User: What is the target?

Expert: It is a bacterial protein containing a polymerase beta nucleotidyltransferase domain, and the sequence here may cover just one domain. The binder is a 68-residue minibinder.

User: These are the starting sequences.

Target: MPARLNSLICRLAELPYVDKIILFGSRARGDAQPRSDIDLAVFAPGATSQQWVQLVDLVQEAPTLLAIDLIWYEEAGEELKTKIRQEGKVLYDRSESGAESRKS

Starting binder: SRDERLARRLTGEATYLIRNGTIPELKAGMNALKREAKNYDFGEAIYITMLALHDALLAEVRRQKAAQ

This is the structural model for those sequences.
């Protein structure tokens, strides 16, 4: 499963409008079951609705039977944004192209 | 058995889609397999079968996209 998720993350990272990909939920907390959903938040503030549909299409092509709950971060409600910020683990960050950003 | 009937149905449906489906229909079939796979009542052999069918549908999606 991690290898299959990595393939999806790499494909999403190739989209120029994707700024960051965050894993959250049970898999980020470490209490997931083997067949638990994969909760992904994508930061794409400059994406159009059509570009988001393109991203959803790629997620549908992920080589996994696990359900992927996909969240467009900028469109999410504040409770969900808070959960993502508190639990999230960064899988990809465009601003870290070879350099570590400040945390916290 | 119930597992055997399920395996035959899913295989027949995937085979039909591979032969006849459009990309949207193939992707809908992949999603249907993901919904079935959330049922923990099925044995490991069925889960492995579902993953193989999902991989086959995805391969056909990619084949059709490459032909466009």

Where do they meet?

Expert: The site includes the target's loop from Ala62 to Ala67, the loop residues Arg35 and Asp37, and helical residues such as Arg4, Arg11, Asp57 and Glu61. The binder faces it with its second and third helices. All structures and outcomes here are computed, with predicted complexes assessed at their interface, and none is measured.

User: What happens to the binder with lysine in place of Leu33, phenylalanine in place of Lys38, glutamine in place of Met50 and histidine in place of Asp55?

Expert: Leu33 and Met50 graze the target's Leu65, while Lys38 and Asp55 form salt bridges with its Asp37 and Arg4. The design scores far below the start, with no reliable placement on the target. Removing those salt bridges may matter, but the mutations cannot be judged separately.

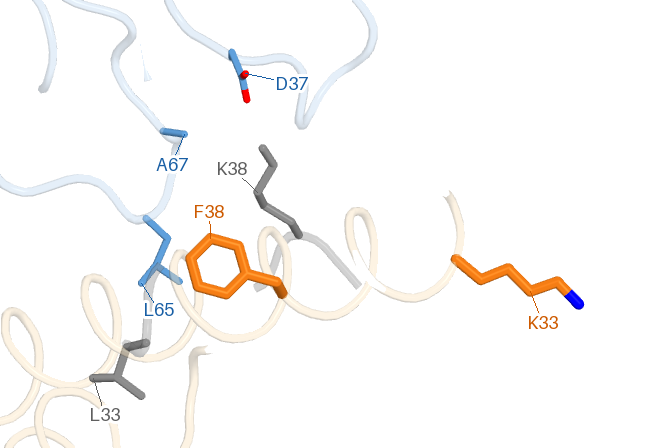
Phe38 and Lys33 overlaid on the earlier pose near target Asp37, Leu65 and Ala67, with old side chains gray, new ones orange and target residues blue. Throughout, dashed lines are the polar contacts of just the one model drawn; the text counts only contacts that most of the models share.

User: What about aspartate in place of Tyr40?

Expert: Tyr40, in a binder loop, brushes the target's Arg35. Predicted affinity falls sharply, and the binding mode becomes uncertain. An acid near arginine sounds attractive, but the ring may be supporting the binder's loop. Its faint contact alone does not explain the result.

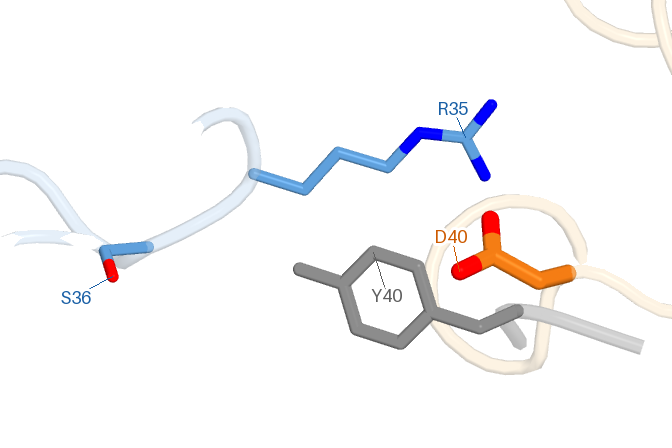
Aspartate in place of Tyr40, overlaid on the earlier pose beside target Arg35 and Ser36.

User: And serine in place of Asn39?

Expert: Asn39, on the binder's second helix, makes no consistent contact with the target. The design scores level with the start, which remains the running best. Serine also stays clear of the target, and although the binder's Phe42 now rests against the target's Arg35, that brings no evident benefit.

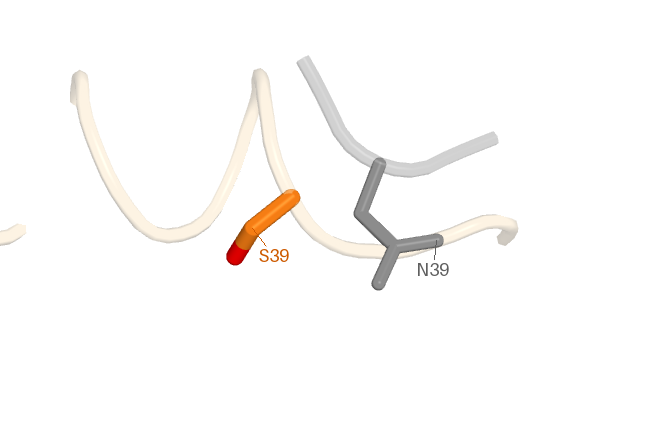
Serine in place of Asn39, with no target residue near enough to draw.

User: How does arginine do in place of Val61?

Expert: Val61, on the binder's third helix, lies at the fringe of the target's Glu61. This design underperforms heavily in silico and has no dependable pose. Arginine could in principle pair with glutamate, but it may be too long here, or be repelled by the target's Arg11.

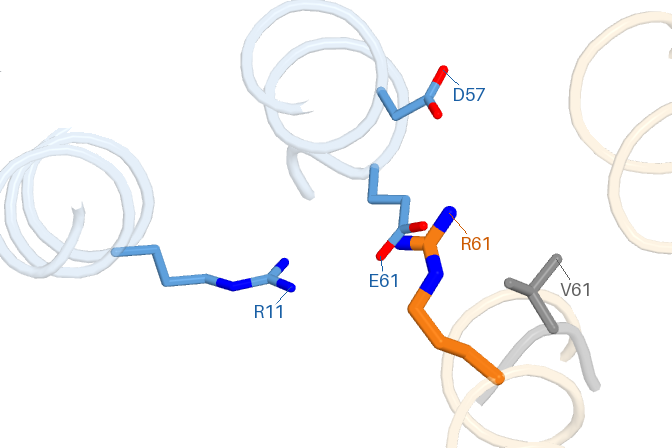
Arginine in place of Val61, overlaid on the earlier pose near target Arg11, Asp57 and Glu61.

User: Suppose the binder has asparagine in place of Lys27, tyrosine in place of Met30, glutamate in place of Tyr40 and tryptophan in place of Tyr47.

Expert: Lys27 forms salt bridges with the target's Asp57 and Glu61, and Tyr47 lies against its Arg35 and Leu65. Met30 skims the target's Gln60 and Glu61, as Tyr40 does its Arg35. The combination scores far below the running best, and no clear complex emerges. Losing lysine's charge and again putting an acid at position 40 are plausible causes, though neither is isolated.

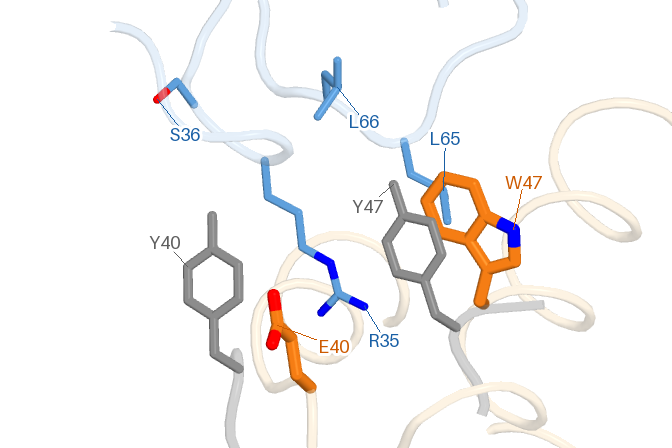
Trp47 and Glu40 overlaid on the earlier pose near target Arg35, Ser36, Leu65 and Leu66.

User: What does aspartate do in place of Leu51?

Expert: Leu51, on the binder's third helix, sits against the target's Arg4 and Leu65. Predicted affinity falls steeply, leaving the pose unresolved. A short, charged side chain probably pays heavily for shedding water beside Leu65, even with an arginine nearby.

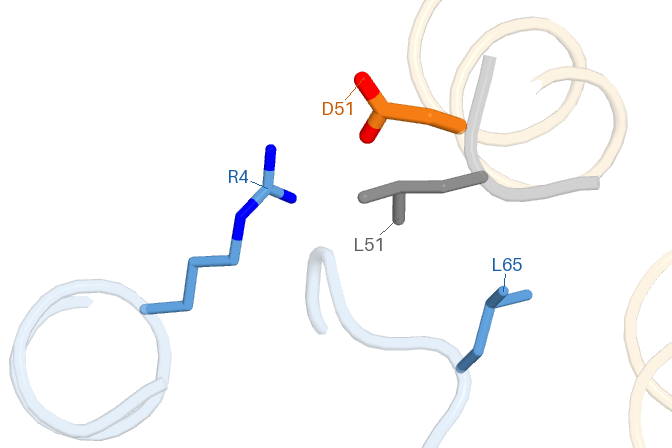
Aspartate in place of Leu51, overlaid on the earlier pose by target Arg4 and Leu65.

User: And glutamine in place of Ala37?

Expert: The binder's Ala37 nestles against the target's Leu65 from the second helix. The design scores far below the running best, without a trustworthy pose. Alanine's methyl group likely leaves room for Leu65 that glutamine would take up.

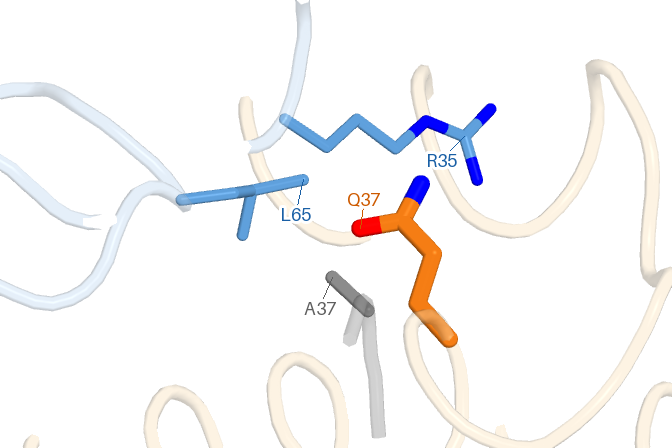
Glutamine in place of Ala37, overlaid on the earlier pose near target Arg35 and Leu65.

User: How about glutamate in place of Leu33?

Expert: Leu33 has only glancing contact with the target's Leu65. In silico the mutation underperforms by a wide margin, and the binder finds no definite position. This leucine may help pack the binder's own helices, a role poorly suited to a charged group.

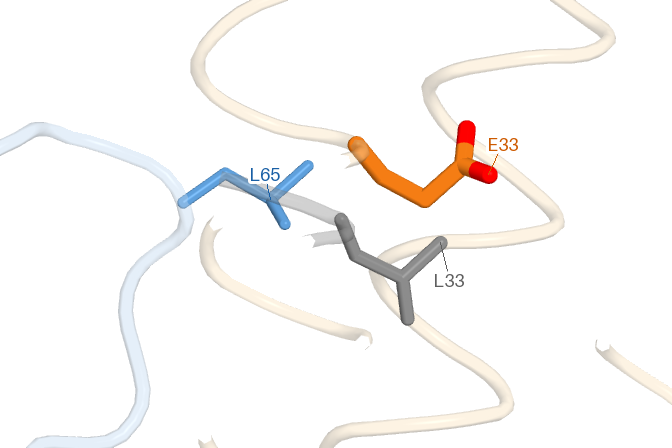
Glutamate in place of Leu33, overlaid on the earlier pose near target Leu65.

User: What comes of alanine in place of Leu26?

Expert: Leu26, on the binder's second helix, has no regular partner on the target. Predicted affinity rises, and this design becomes the running best. Ala26 has no such partner either, so contacts do not explain the gain. Alanine favors helices and might help this one settle.

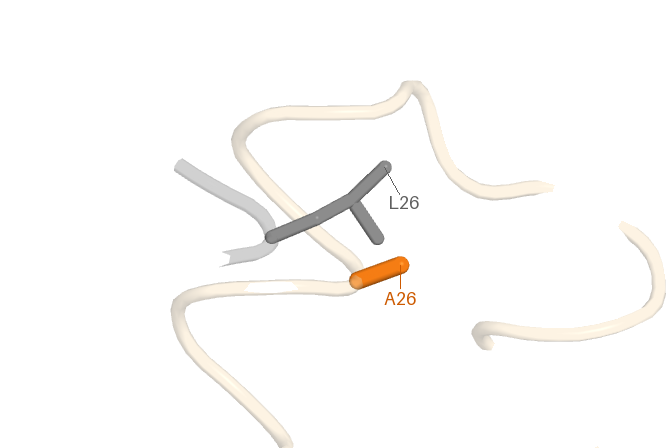
Alanine in place of Leu26, with no target residue within drawing range.

User: With Ala26 carried forward, what about valine in place of Lys34?

Expert: The binder's Lys34 lies along the target's Leu65 and hydrogen bonds to the backbone of its Leu66. The design scores far below the running best and cannot be placed reliably. Valine lacks both lysine's reach and its amino group, so it probably cannot hold the target's loop in the same way.

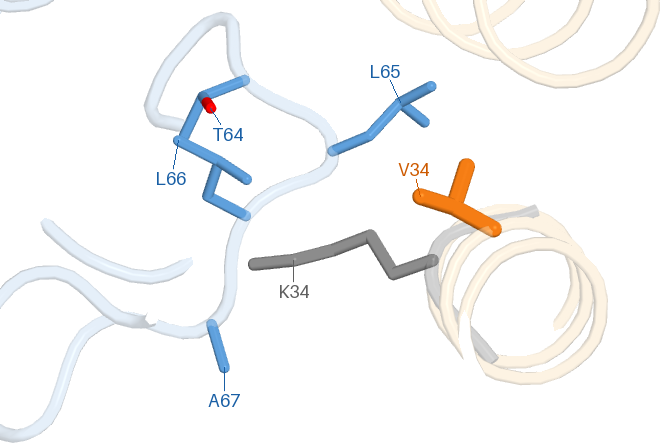
Valine in place of Lys34, overlaid on the earlier pose beside target Thr64, Leu65, Leu66 and Ala67.

User: Consider leucine in place of Lys27, threonine in place of Asp41, and isoleucine in place of both Met50 and Leu58.

Expert: Lys27 pairs with the target's Asp57 and Glu61, and Leu58 rests on its Glu61 and Pro63. Asp41 and Met50 just reach the target's Arg35 and Leu65, respectively. Together the mutations underperform badly in silico, yielding no convincing pose. Lost charge pairing or awkward beta-branched residues in the third helix could each contribute.

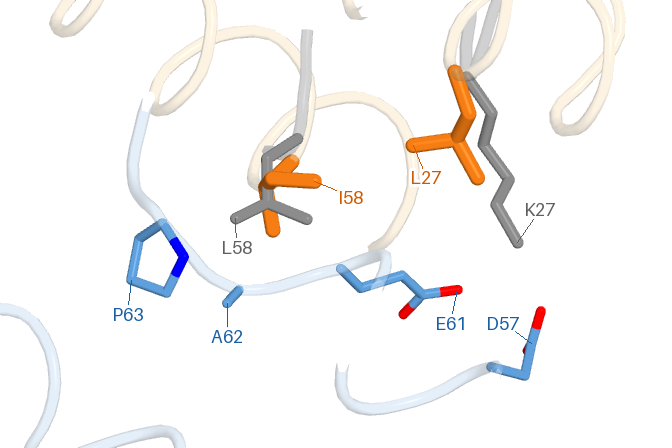
Ile58 and Leu27 overlaid on the earlier pose near target Asp57, Glu61, Ala62 and Pro63.

User: What about just tyrosine in place of Leu58?

Expert: From the binder's third helix, Leu58 covers the target's Glu61 and Pro63. Predicted affinity falls a long way, and the arrangement of the complex is uncertain. The rigid ring may be too bulky for that spot.

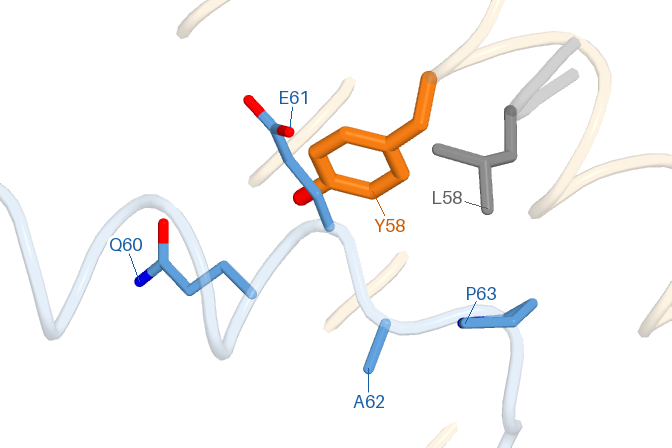
Tyrosine in place of Leu58, with target Gln60, Glu61, Ala62 and Pro63.

User: And alanine in place of Leu58?

Expert: This shortens the same side chain lying on the target's Glu61 and Pro63. It too scores far below the running best, with no reliable pose. Alanine probably leaves a gap, so the position seems sensitive to size in both directions.

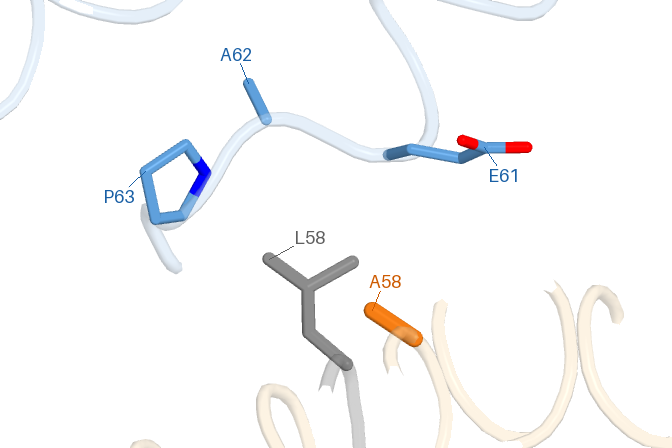
Alanine in place of Leu58, with target Glu61, Ala62 and Pro63.

User: How does phenylalanine fare in place of Leu33?

Expert: Leu33 still only grazes the target's Leu65. The design greatly underperforms the running best in silico, and its placement is unclear. Since both glutamate and phenylalanine fare poorly here, leucine's shape likely matters along with its nonpolar character.

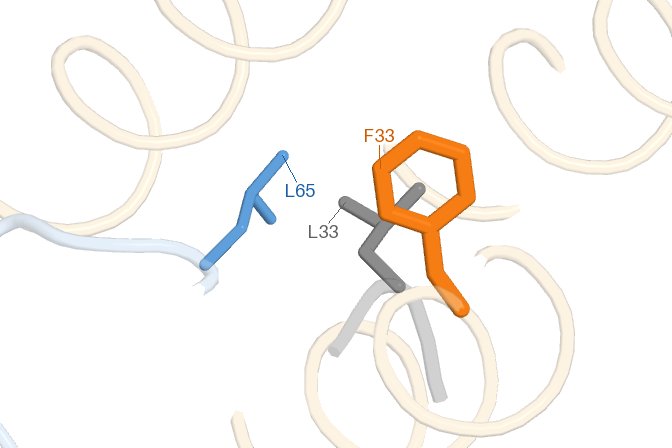
Phenylalanine in place of Leu33, overlaid on the earlier pose near target Leu65.

User: What about tryptophan in place of Tyr47 on its own?

Expert: Tyr47, on the binder's third helix, leans on the target's Arg35 and Leu65. The design scores above the running best and takes its place. Trp47 keeps those contacts and also reaches the target's Leu66, so its broader ring probably covers more nonpolar surface. The earlier combination containing it therefore likely suffered from its other mutations.

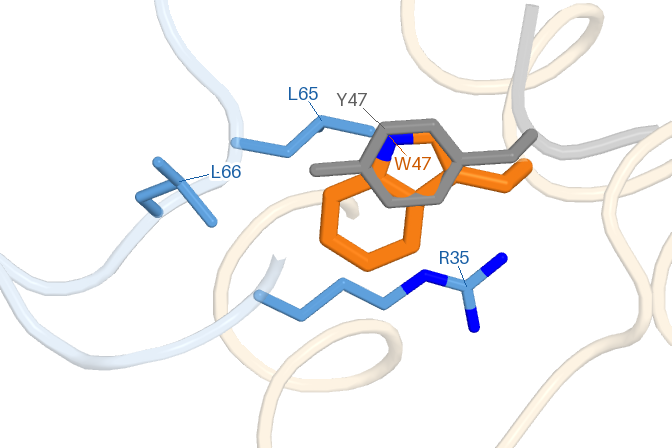
Tryptophan in place of Tyr47, with target Arg35, Leu65 and Leu66.

User: Keeping Ala26 and Trp47, what about glutamine in place of Arg19, serine in place of Ala28, leucine in place of Met50 and glutamine in place of Leu51?

Expert: Arg19 and Ala28 have no lasting target contacts. Met50 brushes the target's Leu65, and Leu51 sits against its Arg4 and Leu65. Predicted affinity rises, making this the running best, with all four mutations carried forward. Gln19 and Ser28 stay off the target, and Leu50 remains a marginal contact. Gln51 preserves the packing and adds a hydrogen bond to the backbone of the target's Leu65. Unlike aspartate, glutamine is neutral and can donate such a bond. That may explain the gain, but no design tests it alone.

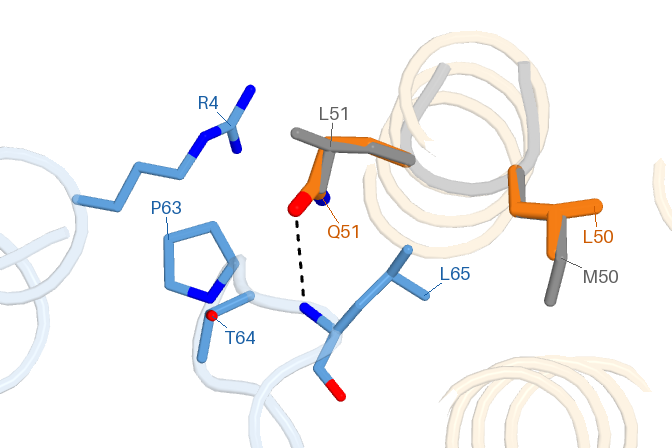
Gln51 and Leu50 with target Arg4, Pro63, Thr64 and Leu65.

User: From there, what does glutamate do in place of Leu50?

Expert: The binder's Leu50 makes light contact with the target's Leu65. The design scores far below the running best, and no firm pose is found. Methionine and leucine are both accommodated, so a charge probably disturbs a nonpolar environment.

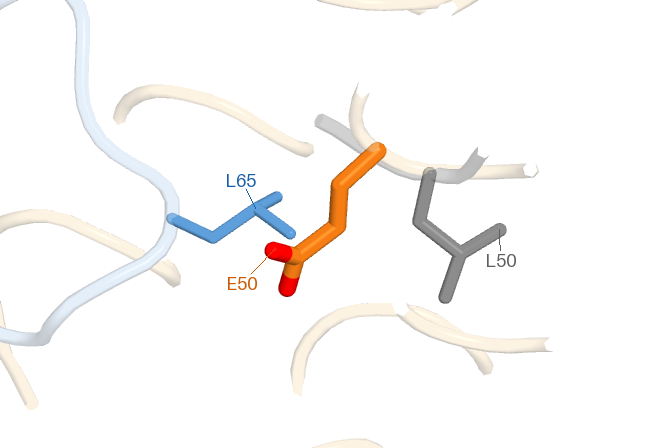
Glutamate in place of Leu50, overlaid on the earlier pose near target Leu65.

User: And tyrosine in place of Phe42?

Expert: Phe42, in the binder's loop, hydrogen bonds through its backbone to the target's Arg35. The mutation underperforms in silico. Tyr42 keeps that bond, so the contacts leave the decline unexplained, though the added hydroxyl may fit poorly within the binder.

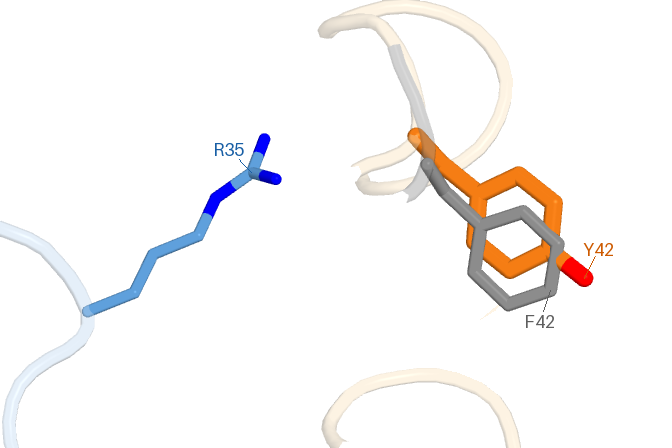
Tyrosine in place of Phe42, with target Arg35.

User: What about phenylalanine in place of Leu58?

Expert: Leu58 still lies against the target's Glu61 and Pro63. Predicted affinity falls sharply. Phe58 touches Pro63 but loses Glu61. The binder's His54 gains contact with the target's Thr64, while its Lys34 and Gln51 lose their hydrogen bonds to the backbone of the target's Leu66 and Leu65. The ring seems to shift the binder along the loop.

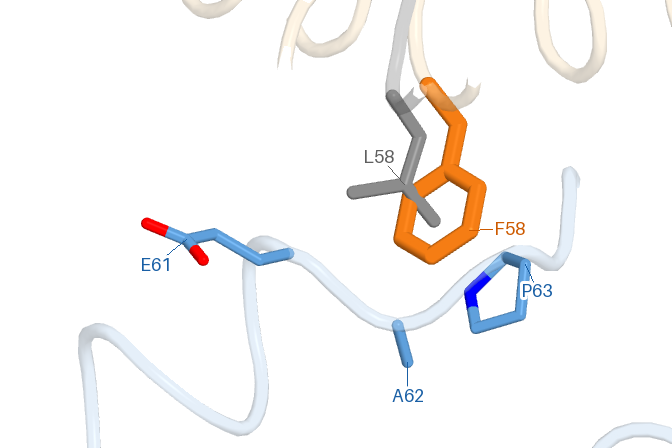
Phenylalanine in place of Leu58, with target Glu61, Ala62 and Pro63.

User: Which design is best overall?

Expert: It is the one carrying Gln19, Ala26, Ser28, Trp47, Leu50 and Gln51. It scores far above the start, and its interface is predicted with confidence.

Final binder: SRDERLARRLTGEATYLIQNGTIPEAKSGMNALKREAKNYDFGEAIWITLQALHDALLAEVRRQKAAQ

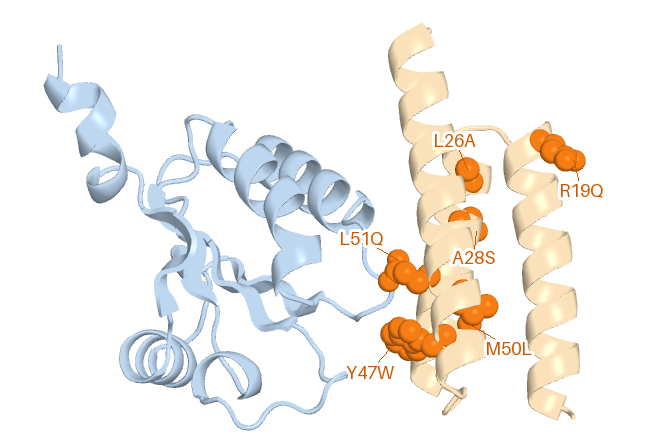
The whole final complex, with the target pale blue, the binder pale orange and side chains that differ from the start as orange spheres.

User: So what does this target want from a binder?

Expert: The predictions favor a close fit around the target's Leu65, supplied by the binder's Lys34, Ala37, Trp47, Gln51 and His54. That means a small residue at 37, a broad aromatic at 47, and long hydrogen bond donors at 34 and probably 51 to reach the loop's backbone. At binder position 58, leucine suits the target's Glu61 and Pro63 better than alanine or aromatic rings.

Around this center, the modelled complex pairs opposite charges: binder Lys27 and Lys65 with target Glu61, binder Lys38 with target Asp37, binder Asp41 and Glu44 with target Arg35, and binder Asp55 with target Arg4. None of these binder residues is tested singly.

The predictions also favor keeping the binder's Leu33, Tyr40, Phe42 and Val61, a nonpolar residue at 50, and alanine at 26, although their side chains touch the target little or not at all. They argue against acids at 33, 40, 50 or 51, and against extra bulk at 33, 37, 58 or 61.